Minibinder edits against a Rhodanobacteraceae lysozyme inhibitor domain protein

An arginine stands out on one loop of the target, a C-type lysozyme inhibitor domain-containing protein from Rhodanobacteraceae. After it come serine, alanine, aspartate and glycine, small residues that leave the backbone accessible.

Target sequence: MKPPRTLLIIPALLLAGCQTPAPGVTAKTFSYRCDDGRSVQASYPDADTAVLTLAGHAHRLHIARSADGARYVGDTWQWWTKGMHDASLAPLKPGETYASAPGVACHAP

Starting minibinder, 91 residues: SLRRIRRLYRRAEELAEERFGYPNSFPPPPGPEDRGFFKELDRIFREVLNGLLTVREMRERIEELRAEAENVSDPELREAKLAMLDELLAQ

Nothing here is measured in a lab: every structure and outcome is a computed prediction.

At the start, binder Glu64 and Glu68 in helix 3 form salt bridges with target Arg65. In helix 2, binder Gly36 and Phe37 pair backbone to backbone with target Gly69 and Ser66, while binder Lys39 meets target Asp48. Below, residues belong to the binder unless marked as the target's.

Trial 1 makes Glu33→Asp/Asp34→Glu, a form predicted to perform worse against the target than the starting design, which remains the current lead. In the loop before helix 2, Asp33 keeps the backbone hydrogen bond with target Gly69 but loses target Lys82 and Gly83, perhaps through shorter reach. Position 34 only grazes target Gly69 either way, and the pose shifts.

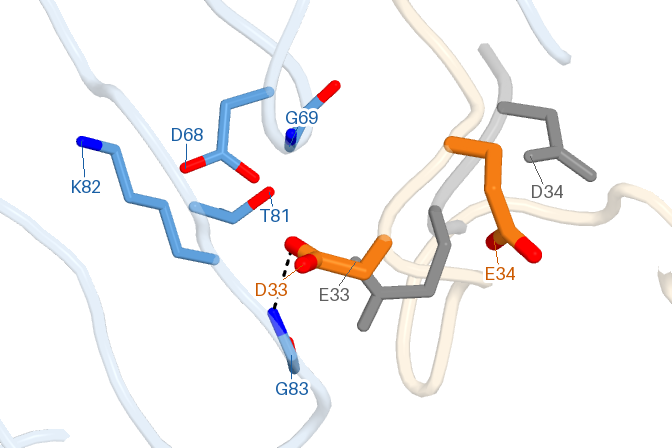
Glu33→Asp/Asp34→Glu near target Gly69, Lys82 and Gly83, with old side chains gray, new ones orange and target residues blue. In every panel, a dashed line is a polar contact in that particular model; the description keeps to bonds found in a majority of the models.

In trial 2, the Pro29→Lys variant is expected to bind more avidly than the current lead. Neither side chain makes a lasting target contact from this loop position, so the contacts do not explain the gain. Lys29 is kept.

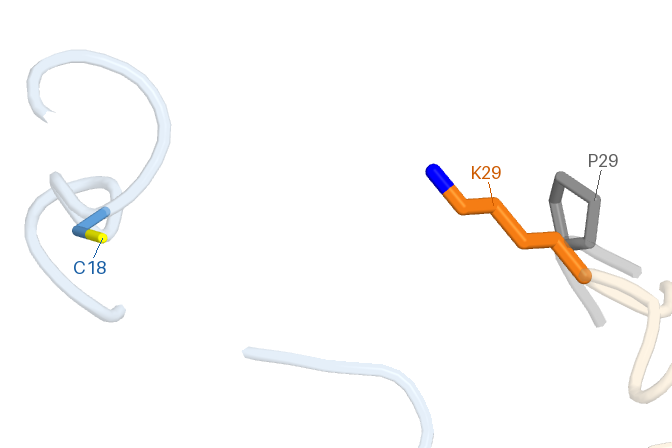
Pro29→Lys, shown with target Cys18.

For trial 3, Gly31→Pro/Pro32→Gly/Arg35→His/Lys39→Arg, the prediction is improved binding. Where Gly31 had no regular partner, Pro31 rests on target Tyr44, Ala70 and Tyr72, a plausible fit since proline stacks well against aromatic rings. Gly32 gives up target Gly83 and Met84. In helix 2, His35 keeps target Ala70, adds packing against target Ala47 and hydrogen-bonds to its backbone. Arg39 retains target Ile63 and the salt bridge to target Asp48 while also reaching target Ala47. All four edits carry forward, with no way to divide the credit.

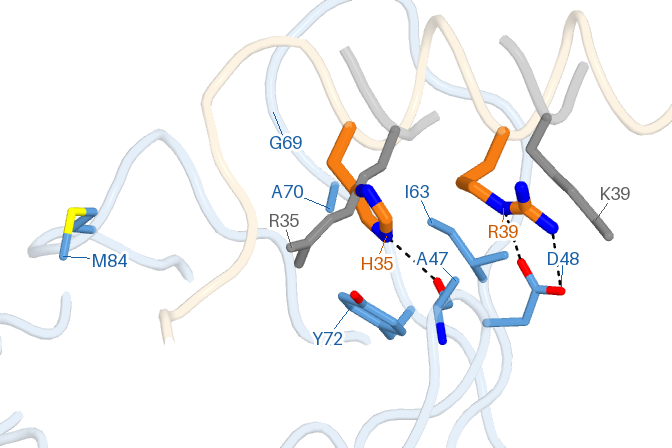
Arg35→His/Lys39→Arg among target Ala47, Asp48, Ile63 and Ala70.

The Asp34→Asn form in trial 4 is predicted to perform on a par with the current lead and is not kept. This helix 2 position stays off the target, charged or neutral. New hydrogen bonds from Glu68 to the target Ala67 backbone and from the Ser73 backbone to target Asp68 bring no evident benefit.

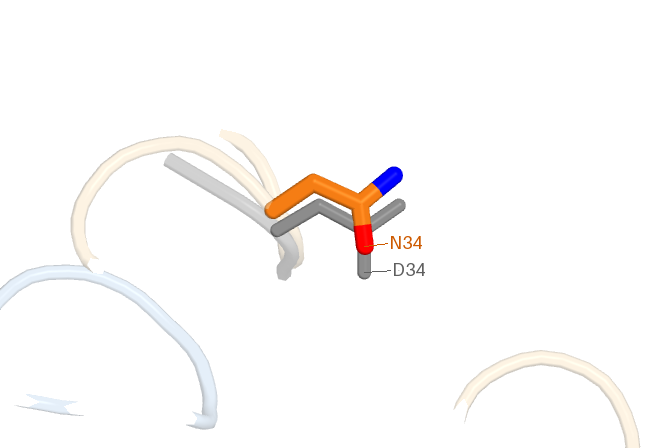
Asp34→Asn, with no target residue near enough to draw.

Trial 5, Phe37→Ile/Leu65→Lys, is expected to bind far less avidly than the current lead. In the lead, Phe37 in helix 2 and Leu65 in helix 3 both cover target Ala67. The variant cannot be placed reliably. Branching near the backbone or an added charge could spoil that nonpolar cover.

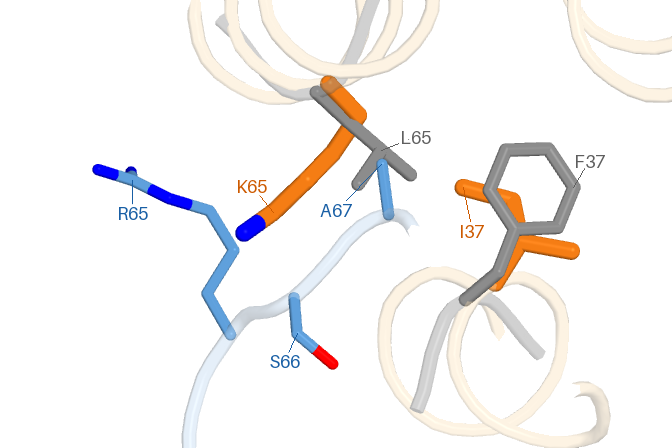
Phe37→Ile/Leu65→Lys laid onto the earlier pose, by target Arg65, Ser66 and Ala67.

Modelling Glu68→Ala/Ala69→Val in trial 6 gives severely impaired binding. No dependable pose emerges, but alanine cannot make the salt bridge from Glu68 to target Arg65. Valine may also crowd a spot where Ala69 only brushes target Ala67.

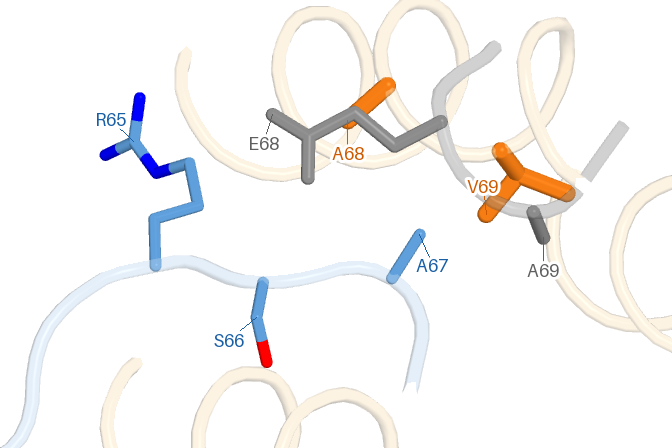
Glu68→Ala/Ala69→Val beside target Arg65, Ser66 and Ala67.

In trial 7, Ser25→Glu/Phe26→Gln/Glu33→Pro/His35→Phe is predicted to perform far worse than the current lead. Gln26 loses the loop's aromatic packing against target Tyr44, Asp46 and Ala47. Phe35 still touches target Ala47, but its ring cannot donate histidine's hydrogen bond. Either loss could matter. Pro33 preserves the backbone pairing with target Gly69, and position 25 stays out of contact.

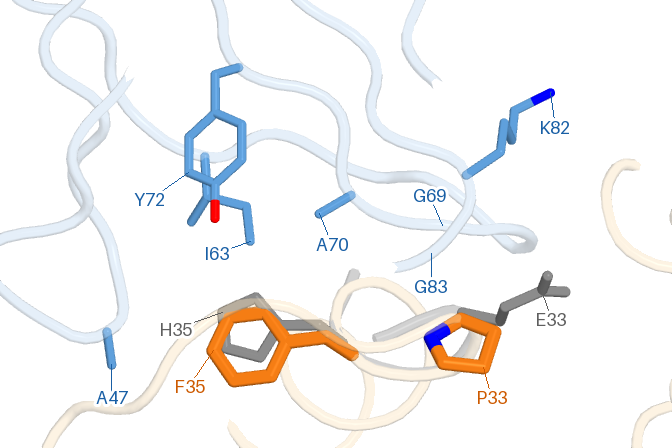
His35→Phe/Glu33→Pro with target Ala47, Ile63, Gly69 and Ala70.

The Phe37→Ile/Lys81→His variant of trial 8 is expected to bind much less avidly than the current lead. Its placement is uncertain. Lys81 ordinarily reaches from helix 4 to the backbone of target Ala67, a span histidine may not cover, though Ile37 is again a suspect.

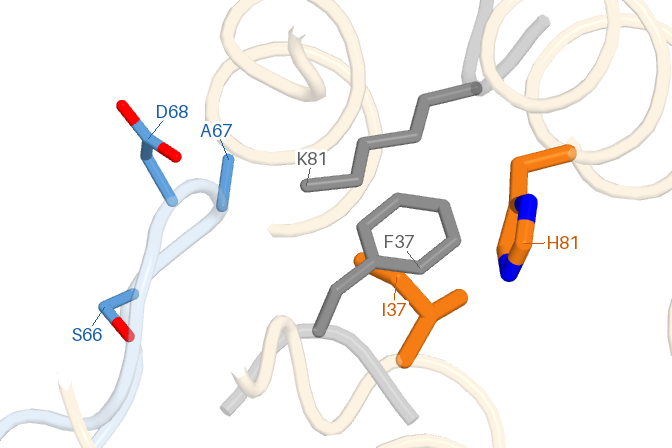
Phe37→Ile/Lys81→His laid onto the earlier pose, by target Ser66, Ala67 and Asp68.

For trial 9, Lys29→Thr/Pro30→Ile/Glu33→Asp/Glu40→Lys, the computed result is greatly impaired binding. In the lead, Lys29 and Pro30 touch target Met84, and Glu40 lies against target Arg65. Lys40 might repel that arginine, but without a credible pose the cause stays open.

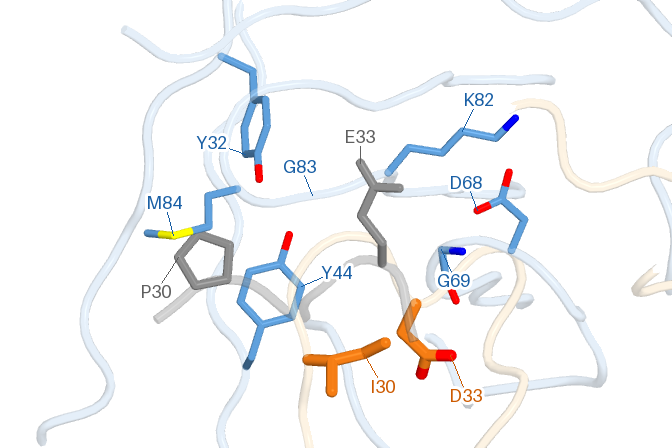
Glu33→Asp/Pro30→Ile laid onto the earlier pose, near target Tyr44, Gly69 and Met84.

Trial 10 makes Glu33→Gln/Glu68→Lys, predicted to perform far worse than the current lead. The complex is left unresolved. Gln33 would remove a negative charge close to target Asp68, but Lys68 puts a positive charge where target Arg65 had an acidic partner, which seems the likelier problem.

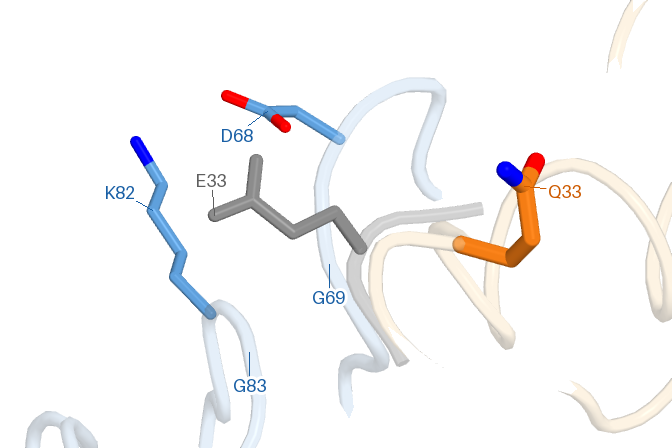
Glu33→Gln laid onto the earlier pose, near target Asp68, Gly69 and Lys82.

In trial 11, Phe26→Tyr/Glu33→Tyr/Arg39→Lys/Glu68→Asp is expected to bind far less avidly than the current lead. Neither tyrosine holds its predecessor's contacts. Lys39 and Asp68 keep their salt bridges, but the former stops packing against target Ala47 and Ile63, and the latter against target Arg65. His35 also loses its hydrogen bond. Matching the charges appears insufficient by itself.

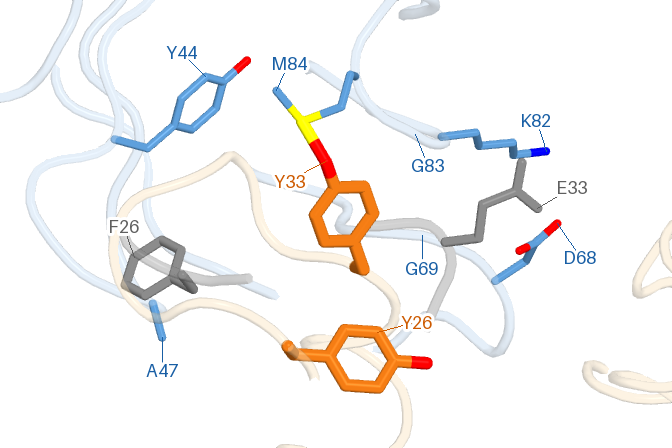
Glu33→Tyr/Phe26→Tyr with target Tyr44, Ala47, Asp68 and Gly69.

Modelling Pro30→Glu in trial 12 gives essentially unaltered binding, and the lead stands. Glu30 surrenders proline's packing against target Phe30 and Met84 and merely skims target Ala47. The loop seems to compensate: Pro31 picks up target Met84, and the Glu33 backbone switches from target Gly69 to target Gly83.

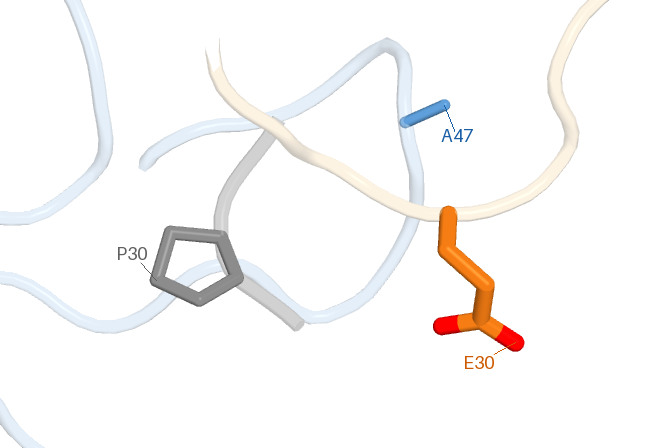
Pro30→Glu near target Ala47, with the old binder laid onto the new pose.

The Asp34→Asn/Leu53→Ile form in trial 13 is predicted to outperform the current lead, and both edits are kept. Neither position engages the target before or after. The Ser73 backbone gains a hydrogen bond to target Asp68, but it did so with Asn34 alone, to no effect. That points to the loop residue Ile53, alone or with Asn34, for reasons the contacts do not show.

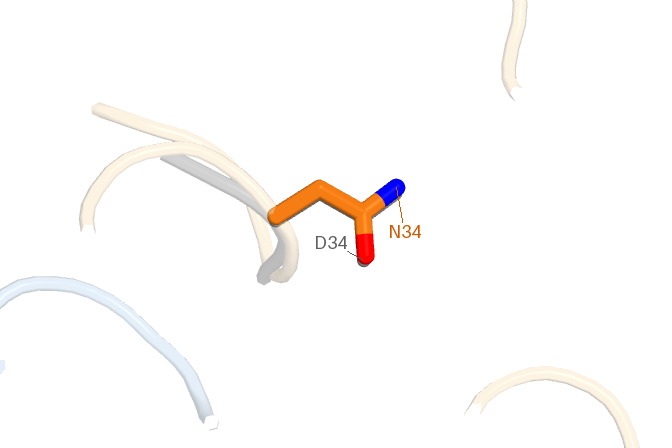
Asp34→Asn, with no target residue within drawing range.

Trial 14, Pro31→Leu/Phe37→Ile, is expected to bind much less avidly than the current lead. Leucine may fit poorly where Pro31 meets target Tyr44 and Ala70. However, this variant lacks a trustworthy pose just as the earlier Ile37 variants do, so Leu31 cannot be singled out.

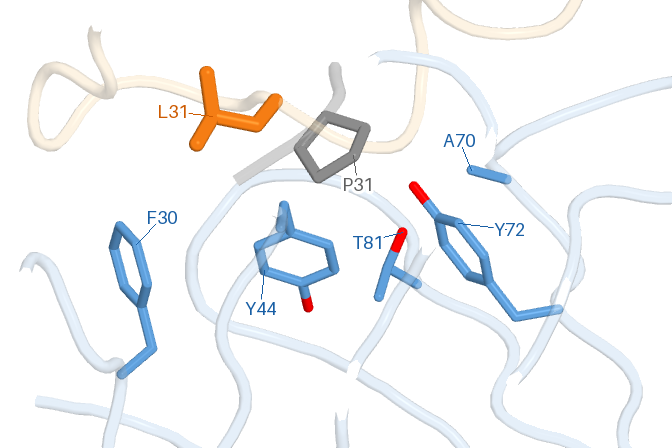
Pro31→Leu among target Phe30, Tyr44, Ala70 and Tyr72.

For trial 15, His35→Leu/Lys81→Thr, the prediction is sharply impaired binding. The original side chains hydrogen-bond to the backbone of target Ala47 and Ala67, respectively. Leucine has no side-chain donor and threonine is probably too short, although no reliable pose confirms this.

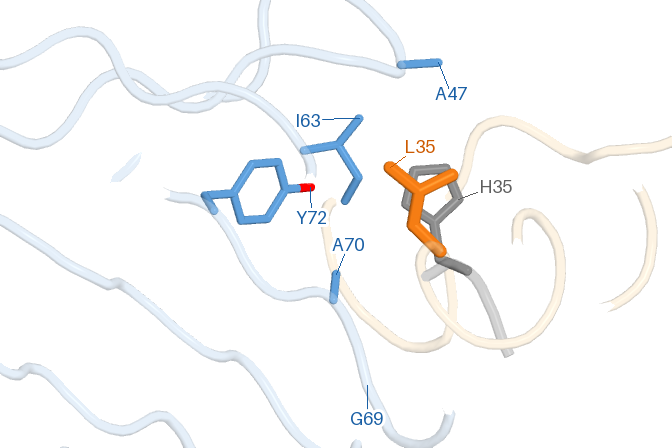
His35→Leu beside target Ala47, Ile63 and Ala70.

In trial 16, Phe26→Ala/Lys29→Arg/Glu33→Asp/Glu40→Leu is predicted to perform worse than the current lead. Ala26 loses target Asp46 and Ala47, and Asp33 keeps its hydrogen bonds but no longer rests against target Lys82 and Gly83. Leu40 still lies along target Arg65, and position 29 remains marginal. Thinner loop packing may account for the decline.

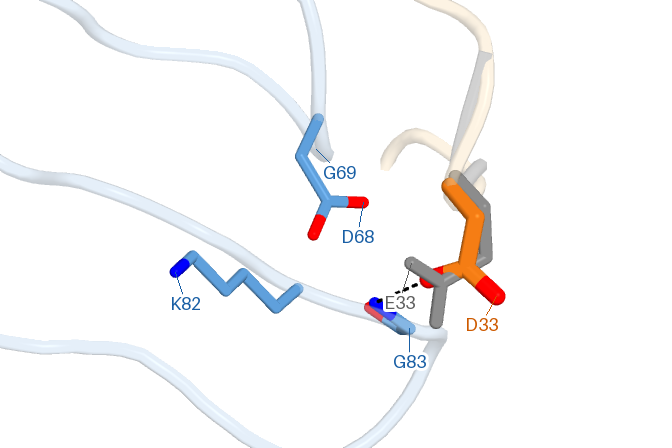
Glu33→Asp with target Asp68, Gly69, Lys82 and Gly83.

The Arg39→Val/Leu65→Phe/Val72→Phe/Lys81→Met variant of trial 17 is expected to bind far less avidly than the current lead. It finds no convincing position on the target. Val39 cannot form a salt bridge with target Asp48, and Met81 cannot replace lysine's hydrogen bond. The phenylalanines may also overfill the space where Leu65 and Val72 meet target Ala67.

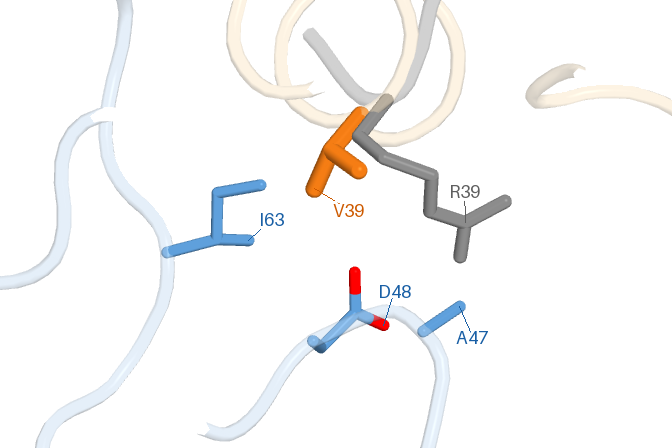
Arg39→Val laid onto the earlier pose, by target Ala47, Asp48 and Ile63.

Modelling Pro30→Glu/Pro31→Gln in trial 18 gives roughly unchanged binding, and the edits are set aside. Glu30 leaves target Phe30, Tyr44 and Met84, while Gln31 trades packing against target Tyr44 and Ala70 for glancing touches. The contacts do not explain why this costs so little.

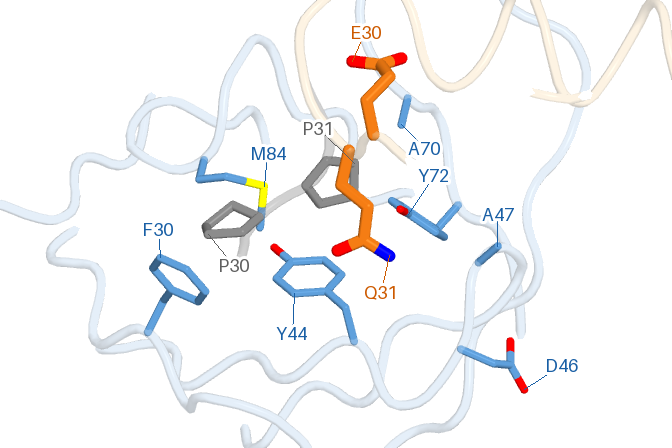
Pro31→Gln/Pro30→Glu near target Phe30, Tyr44, Ala47 and Met84.

Trial 19 makes Asn24→Met/Pro30→Glu, predicted to perform better than the current lead, and both edits are kept. Loop position 24 has no stable target contact with either side chain. This time Glu30 lies against target Phe30 and Met84, losing only target Tyr44. Lys29 gains target Pro45 and Asp46, Pro31 gains target Thr81, and Phe26 leaves target Asp46. Since Glu30 alone was neutral in an earlier lead, Met24 may help the loop settle differently.

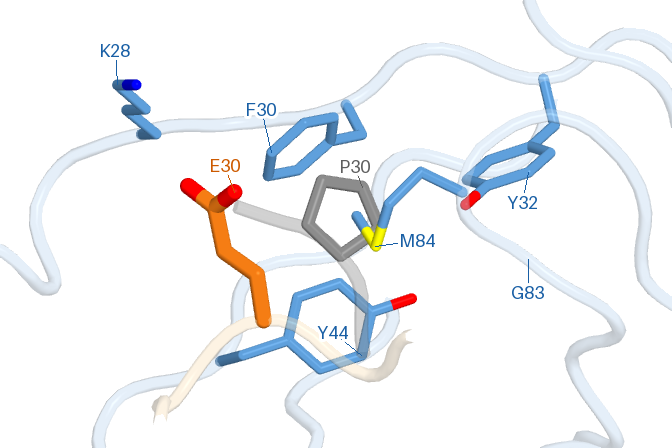
Pro30→Glu among target Lys28, Phe30, Tyr44 and Met84.

The trial 19 design is the best overall, with a confidently modelled interface and far better predicted binding than the start. It carries Asn24→Met/Pro29→Lys/Pro30→Glu/Gly31→Pro/Pro32→Gly/Asp34→Asn/Arg35→His/Lys39→Arg/Leu53→Ile.

Final sequence: SLRRIRRLYRRAEELAEERFGYPMSFPPKEPGENHGFFRELDRIFREVLNGLITVREMRERIEELRAEAENVSDPELREAKLAMLDELLAQ

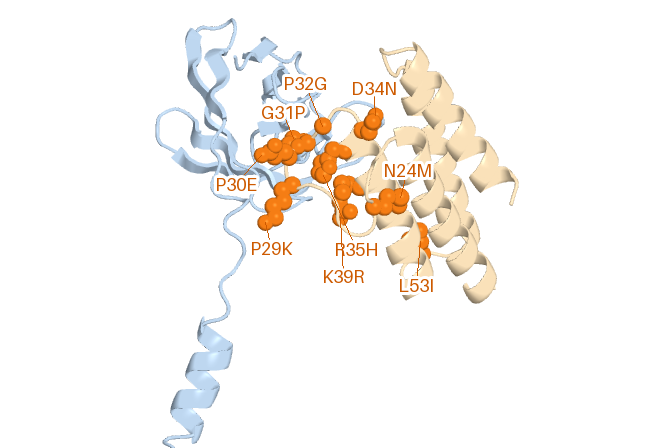
The final complex, with the target pale blue, the binder pale orange and side chains that differ from the start as orange spheres.

The predictions favor a binder that encloses the target loop from Arg65 to Gly69. Glutamates at 64 and 68 pair with target Arg65, and the backbones of Gly36 and Phe37 bond to the loop. Nonpolar Phe37, Leu65 and Val72 surround target Ala67, while the long donor Lys81 reaches its backbone. At target Ala47 and Asp48, the preference is for side chains that both pack and make a polar bond, as His35 and Arg39 do. Pro31 suits the target's tyrosines, though positions 30 and 31 tolerate polar replacements.

The predictions argue against shortening or reversing the acid at 68, placing isoleucine at 37, stripping the donors from 35, 39 or 81, adding bulk or charge around target Ala67, and replacing Phe26 or Glu33. Each warning rests on combined edits, so the firmest are those that recur with large predicted losses, notably at Phe37, Glu68 and Lys81.